# Substitutions in a minibinder against an HPt domain-containing protein

Target, an HPt domain-containing protein: MIDWARVRELRDEIGEEEFREVVTLFLDEMETSLSRLEPDATAQRAESDLHFLKGSSLNLGFSDLASLCQRGERAAATGAPETVTPEEVRRLYSASKAEFMAQMPAQLGV

Starting binder: SEARERRRIRLPPEVMELLREVAEALGAEELAEEVEGEARVSVARRVILELIRIAFRRGDQPALRKAAKALKRFSESV

Computed backbone of the complex, before any changes:
Amino acid sequence: MIDWARVRELRDEIGEEEFREVVTLFLDEMETSLSRLEPDATAQRAESDLHFLKGSSLNLGFSDLASLCQRGERAAATGAPETVTPEEVRRLYSASKAEFMAQMPAQLGV
Amino acid sequence: SEARERRRIRLPPEVMELLREVAEALGAEELAEEVEGEARVSVARRVILELIRIAFRRGDQPALRKAAKALKRFSESV
Repeated sequence: MIDWARVRELRDEIGEEEFREVVTLFLDEMETSLSRLEPDATAQRAESDLHFLKGSSLNLGFSDLASLCQRGERAAATGAPETVTPEEVRRLYSASKAEFMAQMPAQLGV
Repeated sequence: SEARERRRIRLPPEVMELLREVAEALGAEELAEEVEGEARVSVARRVILELIRIAFRRGDQPALRKAAKALKRFSESV
């Protein structure tokens, strides 16, 4: 679910002192984007939103969420935006965030 | 910590250069201007974090990497 090698890389880029605050900032931005997802969005709107969420997920190492968003982006690009629903994306985000928070001490060495 | 946040500093030249480049790339030059010369540590930190937020929101990976580098160098300097 989480690419911990990427998460460690992000921590090294930012610095240990600031890491937690920057991660919180990124999660807040993703949650804002997730709140804007609409089940009846146009294919163009869905593609654009899922493209952003894919890139954001890769930055945070949320690899399963990135894969879901990529599948949804591709489906929207071919005229089937309903293939991946906002509910599915929000559910996988919530599970990814929970796992990230639960495993962070063990994976990053609190 | 409150005393550290109110302390005034002159940002290292390499940090200031990174912030100018990031702010220009993001169209947010007024943020870099807030920290030209002497600035409070709290203001400098807020400006850097705001540039990170803007870069992340826009998906601008080069700007994000530069802003993250600026944050790291800033943190090492204070």

All structures and outcomes below were computed, and none was measured in the laboratory.

## Step 1: R45D and S75N

Binder Arg45 formed salt bridges with target Glu18 and Glu21, and binder Ser75 hydrogen-bonded to the same Glu18. Here R45D and S75N were examined together, and predicted binding was greatly diminished.

The variant had no reliable bound position, so the starting design remained the template, the best design so far. Aspartate probably turned attraction to the glutamates into repulsion, although S75N may also have contributed.

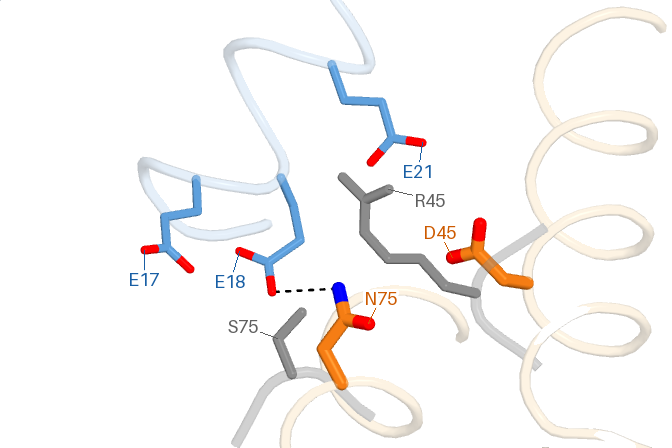
R45D and S75N near target Glu17, Glu18 and Glu21, with old side chains gray, new ones orange and target residues blue. Here and below, any dashes link polar atoms that lie close in one sampled model; the text follows the consensus of the predictions, so the two can differ.

## Step 2: L49D and L71A

Binder Leu49 grazed target Glu21, Val22 and Leu25, while binder Leu71 rested against target Glu18. With L49D and L71A, predicted binding went down sharply.

No dependable complex emerged, and the template was kept. Aspartate plausibly suited neither the hydrophobic nor the acidic neighbours, and alanine offered less surface for packing.

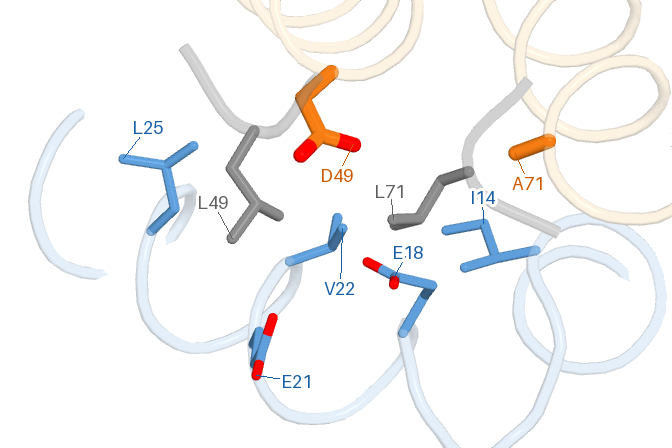
L49D and L71A beside target Ile14, Glu18, Glu21, Val22 and Leu25.

## Step 3: L49I and S75E

Binder Leu49 lay at the edge of target Glu21, Val22 and Leu25, and binder Ser75 hydrogen-bonded to target Glu18. When L49I and S75E were made, the binder was predicted to bind far worse.

Its placement was uncertain, and both substitutions were dropped. A new carboxylate beside target Glu18 was the likelier cause, but the change to isoleucine could not be cleared.

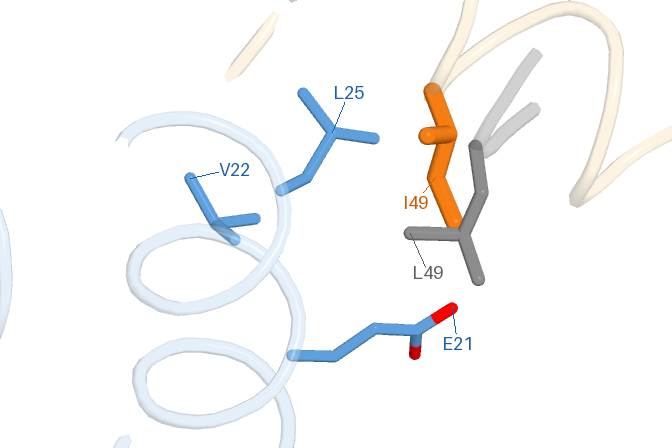
L49I with target Glu21, Val22 and Leu25.

## Step 4: F56Y and K72V

Binder Phe56 nestled among target Phe26, Glu29, Met30 and Ser56. Binder Lys72 hydrogen-bonded to the backbone of target Asp12 and leaned on target Ile14. Carrying F56Y and K72V, the binder was severely impaired in predicted binding.

New contacts could not be assigned, and the template stood. Tyrosine may have pushed a hydroxyl into a partly nonpolar site, while valine could not supply lysine's hydrogen bond.

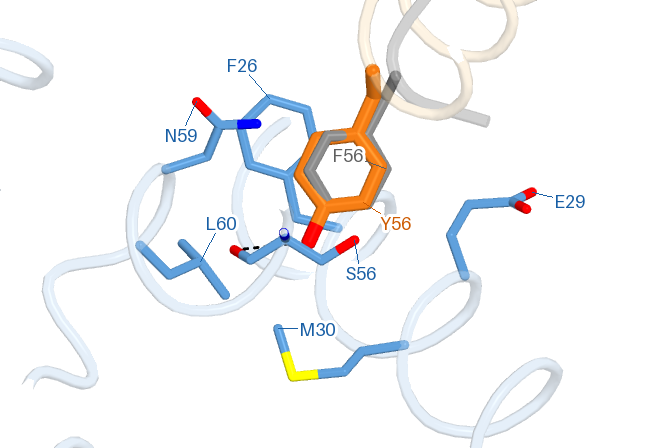
F56Y among target Phe26, Glu29, Met30 and Ser56.

## Step 5: D60N and L71I

Binder Asp60 sat in a loop without lasting target contact, and binder Leu71 lay against target Glu18. In the variant with D60N and L71I, predicted affinity increased greatly, making it the new template.

Ile71 touched target Ile14 as well as Glu18. Binder Leu49 also settled onto target Leu25, and binder Ala68 onto target Glu13. Isoleucine's branching perhaps fitted this surface better. Asn60 still had no steady partner, but removing a negative charge may have helped against so acidic a site. Neither substitution could be credited alone.

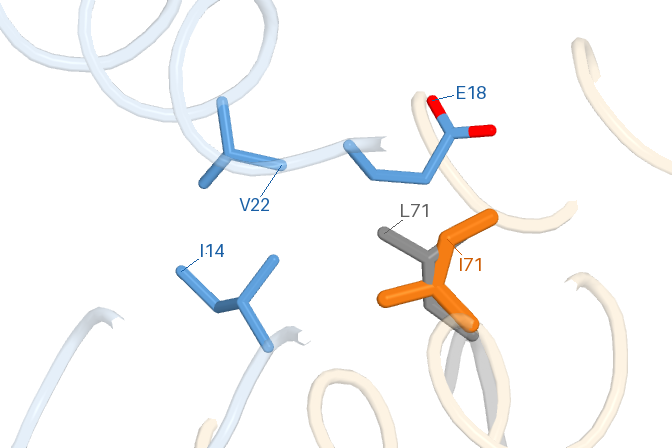
L71I beside target Ile14, Glu18 and Val22.

## Step 6: L64D and K69M

Binder Leu64 packed against target Phe26, whereas binder Lys69 only brushed target Glu13. Following L64D and K69M, computed affinity decreased steeply relative to the template.

The variant found no convincing position and was discarded. A charged aspartate against the aromatic ring probably cost more than the loss of lysine's marginal contact.

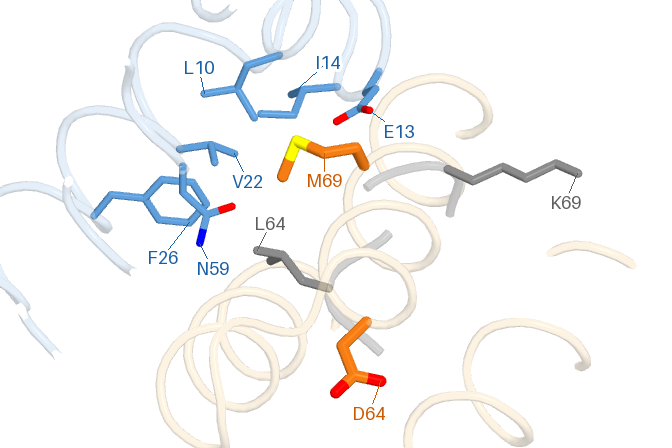
L64D and K69M laid onto the template's pose, near target Glu13 and Phe26.

## Step 7: A68K and S75T

Binder Ala68 touched target Glu13, and binder Ser75 now only skimmed target Glu17 and Glu18. Here A68K and S75T were examined, and predicted binding was enhanced. Both entered the template.

Lys68 formed a salt bridge with target Glu13 and lay along target Ile14, though it approached the like charge of target Arg6. Thr75 rested on target Glu17. Binder Gln61 gained a hydrogen bond to target Asn59, while binder Phe56 and Lys72 lost packing against target Asn59 and Gly15, respectively. The added pairing and packing apparently outweighed these costs.

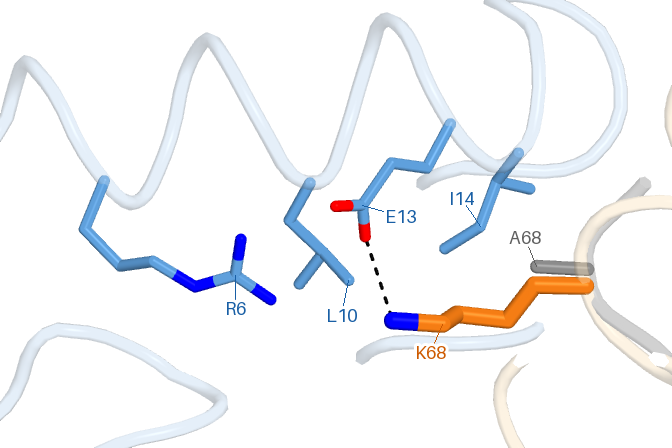
A68K with target Arg6, Leu10, Glu13 and Ile14.

## Step 8: F56V and L64G

Binder Phe56 and Leu64 both pressed against target Phe26, with Phe56 also reaching target Glu29, Met30 and Ser56. With F56V and L64G, modelled binding went down markedly.

No trustworthy bound structure resulted, and the template was retained. Shrinking both side chains probably left Phe26 poorly covered, and flexible glycine may also have destabilized the binder's fifth helix.

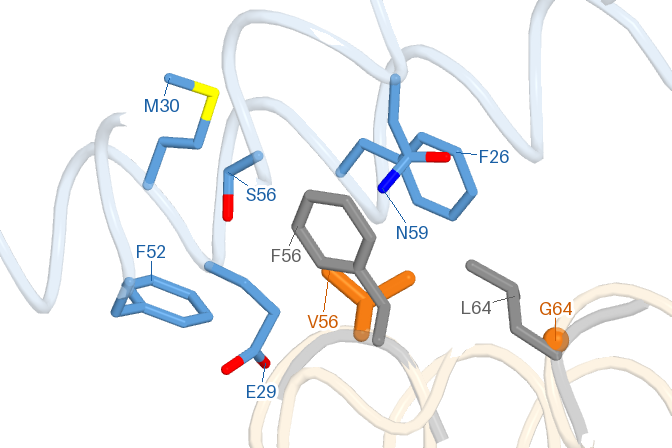
F56V and L64G overlaid on the template's pose, with target Phe26, Glu29, Met30 and Ser56.

## Step 9: F56I and K69F

Binder Phe56 contacted target Phe26, Glu29, Met30 and Ser56, while binder Lys69 scarcely reached target Glu13. When F56I and K69F were made, the binder was expected to bind about equally well, so the template did not change.

Ile56 kept target Phe26 and Glu29 but exchanged Met30 and Ser56 for Leu25 and Phe52. Phe69 made no persistent contact. Binder Ile52 traded target Phe26 for Leu25, and binder Arg53 gained a salt bridge to target Asp28. This rearrangement may have compensated for the missing ring.

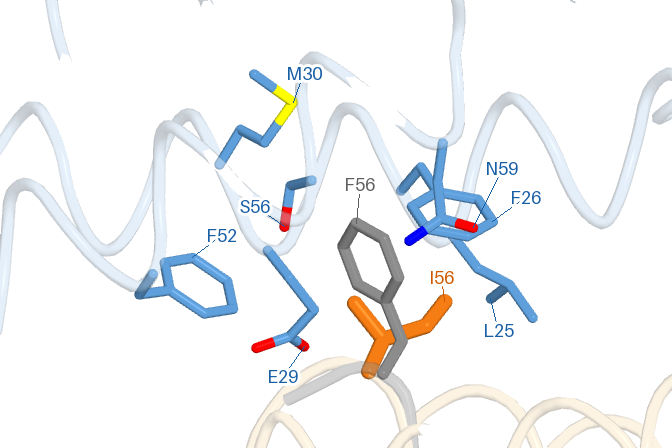
F56I among target Leu25, Phe26, Glu29, Met30, Phe52 and Ser56.

## Step 10: F56T and K68V

Binder Phe56 occupied the patch around target Phe26 and Met30, and binder Lys68 engaged target Glu13 and Ile14. Carrying F56T and K68V, the binder was heavily impaired in computed binding.

Its position was unresolved, and neither substitution was kept. Threonine was probably too small and polar for the patch, and valine could not form the salt bridge to Glu13.

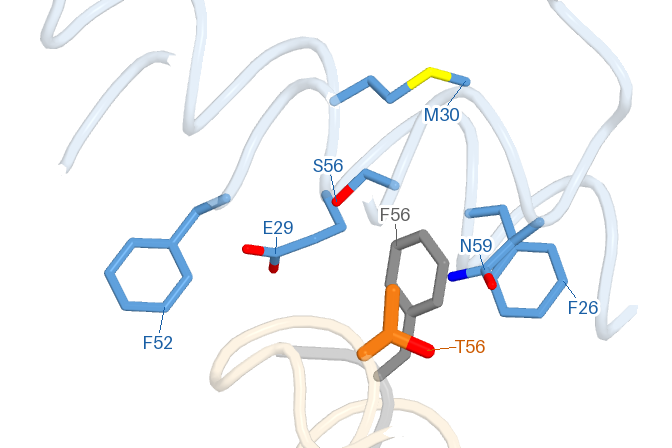
F56T with target Phe26, Glu29, Met30 and Ser56.

## Step 11: I52W and T75N

Binder Ile52 sat against target Val22 and Phe26, and binder Thr75 against target Glu17. In the variant with I52W and T75N, predicted affinity fell far below that of the template, which was kept.

No clear binding mode remained. Tryptophan may have been too bulky for isoleucine's place. Asparagine at position 75 had also accompanied the loss in step 1, but was never tested alone.

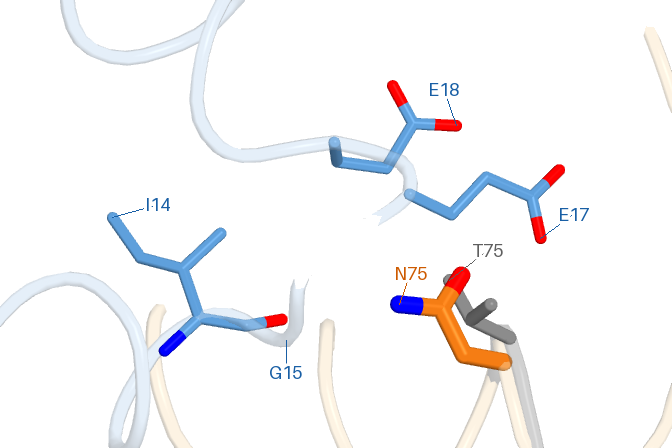
T75N superimposed on the template's pose, near target Ile14, Gly15, Glu17 and Glu18.

## Step 12: F56Y and R57K

Binder Phe56 lay on the target's Phe26 patch, and neighbouring Arg57 both packed and formed a salt bridge with target Glu29. Following F56Y and R57K, modelled affinity decreased drastically.

The variant could not be placed reliably and was set aside. As in step 4, suspicion fell on tyrosine's hydroxyl, although lysine might also have failed to match arginine's reach and hydrogen bonding.

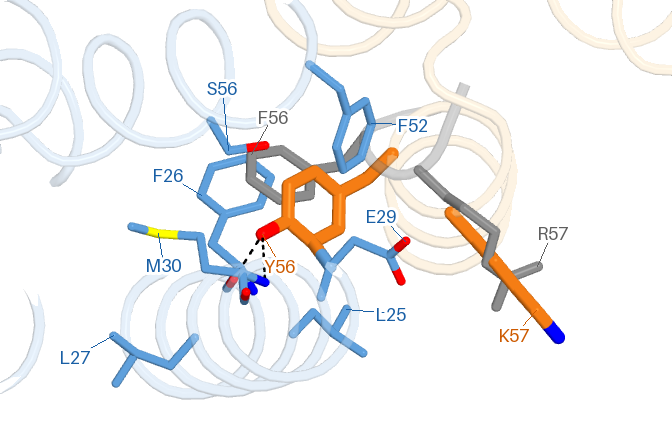
F56Y and R57K beside target Phe26, Glu29, Met30 and Ser56.

## Step 13: R45K and F56L

Binder Arg45 packed and paired with target Glu18, while binder Phe56 touched target Phe26, Glu29, Met30 and Ser56. Here R45K and F56L were examined, and predicted binding was diminished, leaving the template in place.

Lys45 formed its salt bridge with target Glu21 instead. Leu56 held only target Phe26 and Glu29, and binder Ile52 left target Val22 and Phe26 for Leu25. Thinner hydrophobic packing was a likely cause, possibly alongside the shifted salt bridge.

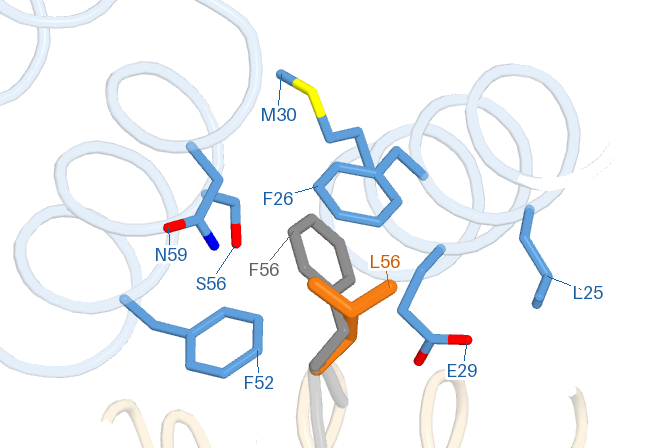
F56L among target Leu25, Phe26, Glu29, Met30 and Ser56.

## Step 14: Q61Y and L64I

Binder Gln61 hydrogen-bonded to target Asn59, and binder Leu64 leaned on target Phe26. With Q61Y and L64I, predicted binding stayed roughly level, and the pair was not carried forward.

Tyr61 lay over target Gly55 and hydrogen-bonded to the backbone of target Ser56, while Ile64 only grazed target Phe26 and Asn59. Gains at one position may have offset looser packing at the other.

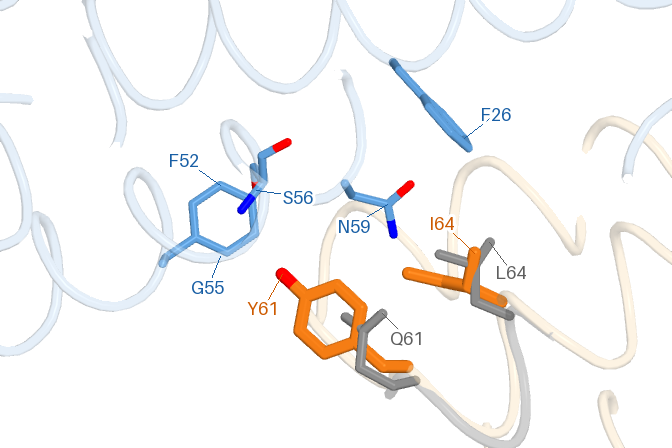
Q61Y and L64I with target Phe26, Gly55, Ser56 and Asn59.

## Step 15: R4W and R53F

Binder Arg4, in the first helix, formed a salt bridge with target Glu17. Binder Arg53 formed another with target Glu29 and lay across target Leu25. When R4W and R53F were made, the binder was predicted to bind much worse.

No credible complex was obtained, and the template stood. Neutral aromatic rings presumably could not replace the charge pairing with these glutamates.

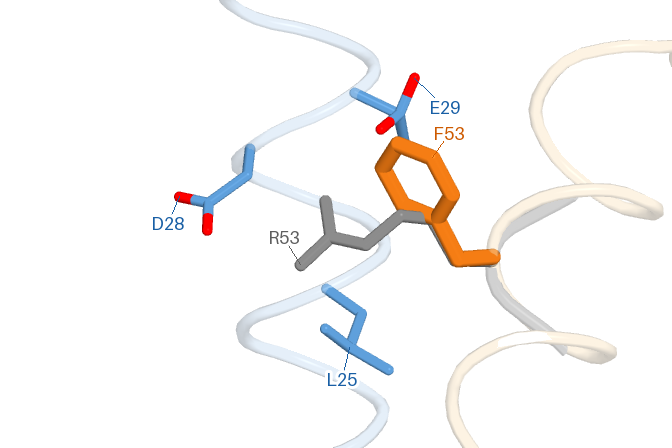
R53F placed on the template's pose, beside target Leu25, Asp28 and Glu29.

## Step 16: F56V and K72N

Binder Phe56 covered the target's Phe26 patch. Binder Lys72 lay along target Glu13 and Ile14 and hydrogen-bonded to the backbone of target Asp12. Following F56V and K72N, computed affinity decreased greatly.

The bound arrangement was uncertain, and both substitutions were dropped. Valine again seemed too small, and asparagine was probably too short to reproduce lysine's contacts.

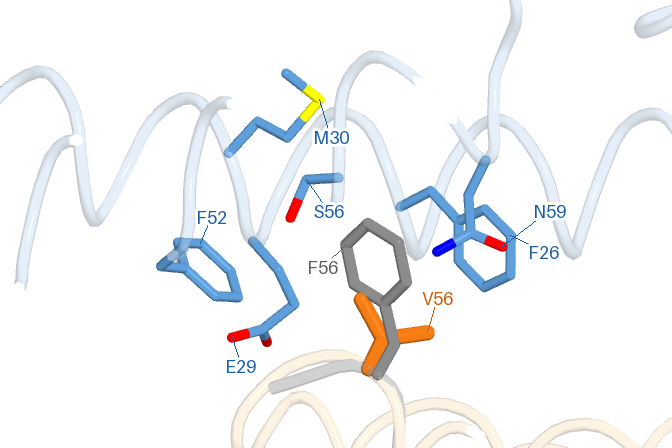
F56V near target Phe26, Glu29, Met30 and Ser56.

## The resulting design and what the target wants

The best design came from step 7. It carried D60N, A68K, L71I and S75T, and was predicted to bind far better than the starting binder, with a confidently modelled interface.

Final binder: SEARERRRIRLPPEVMELLREVAEALGAEELAEEVEGEARVSVARRVILELIRIAFRRGNQPALRKAKKAIKRFTESV

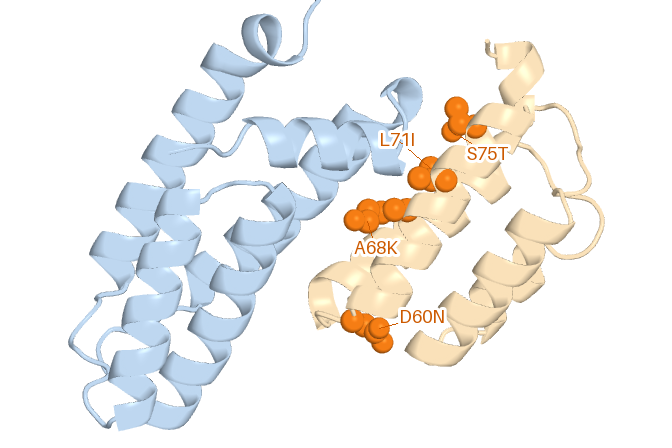
The whole final complex, with the target pale blue, the binder pale orange and side chains that differ from the start as orange spheres.

The binder's fourth and fifth helices carried most of the interface. Because substitutions came in pairs, the preferences of single positions remained inferences.

At the centre, the predictions favored fitted hydrophobic side chains: binder Leu49, Ile52, Phe56 and Leu64 over target Val22, Leu25, Phe26 and Met30, with binder Ile71 against target Ile14. Isoleucine was tolerated at binder positions 56 and 64 in the pairs tried.

Around this centre, they favored long, positive side chains: binder Arg4 for target Glu17, Arg45 for Glu18, Arg53 and Arg57 for Glu29, Lys68 for Glu13, and Lys72 for the Asp12 backbone. Neutral polar residues suited binder positions 60, 61 and 75.

The predictions argued against acidic residues at binder positions 45, 49, 64 and 75, and against giving up the charged contacts. They also disfavored designs with tryptophan at 52, glycine at 64, alanine at 71, asparagine at 75, or tyrosine, valine, threonine and, less severely, leucine at 56.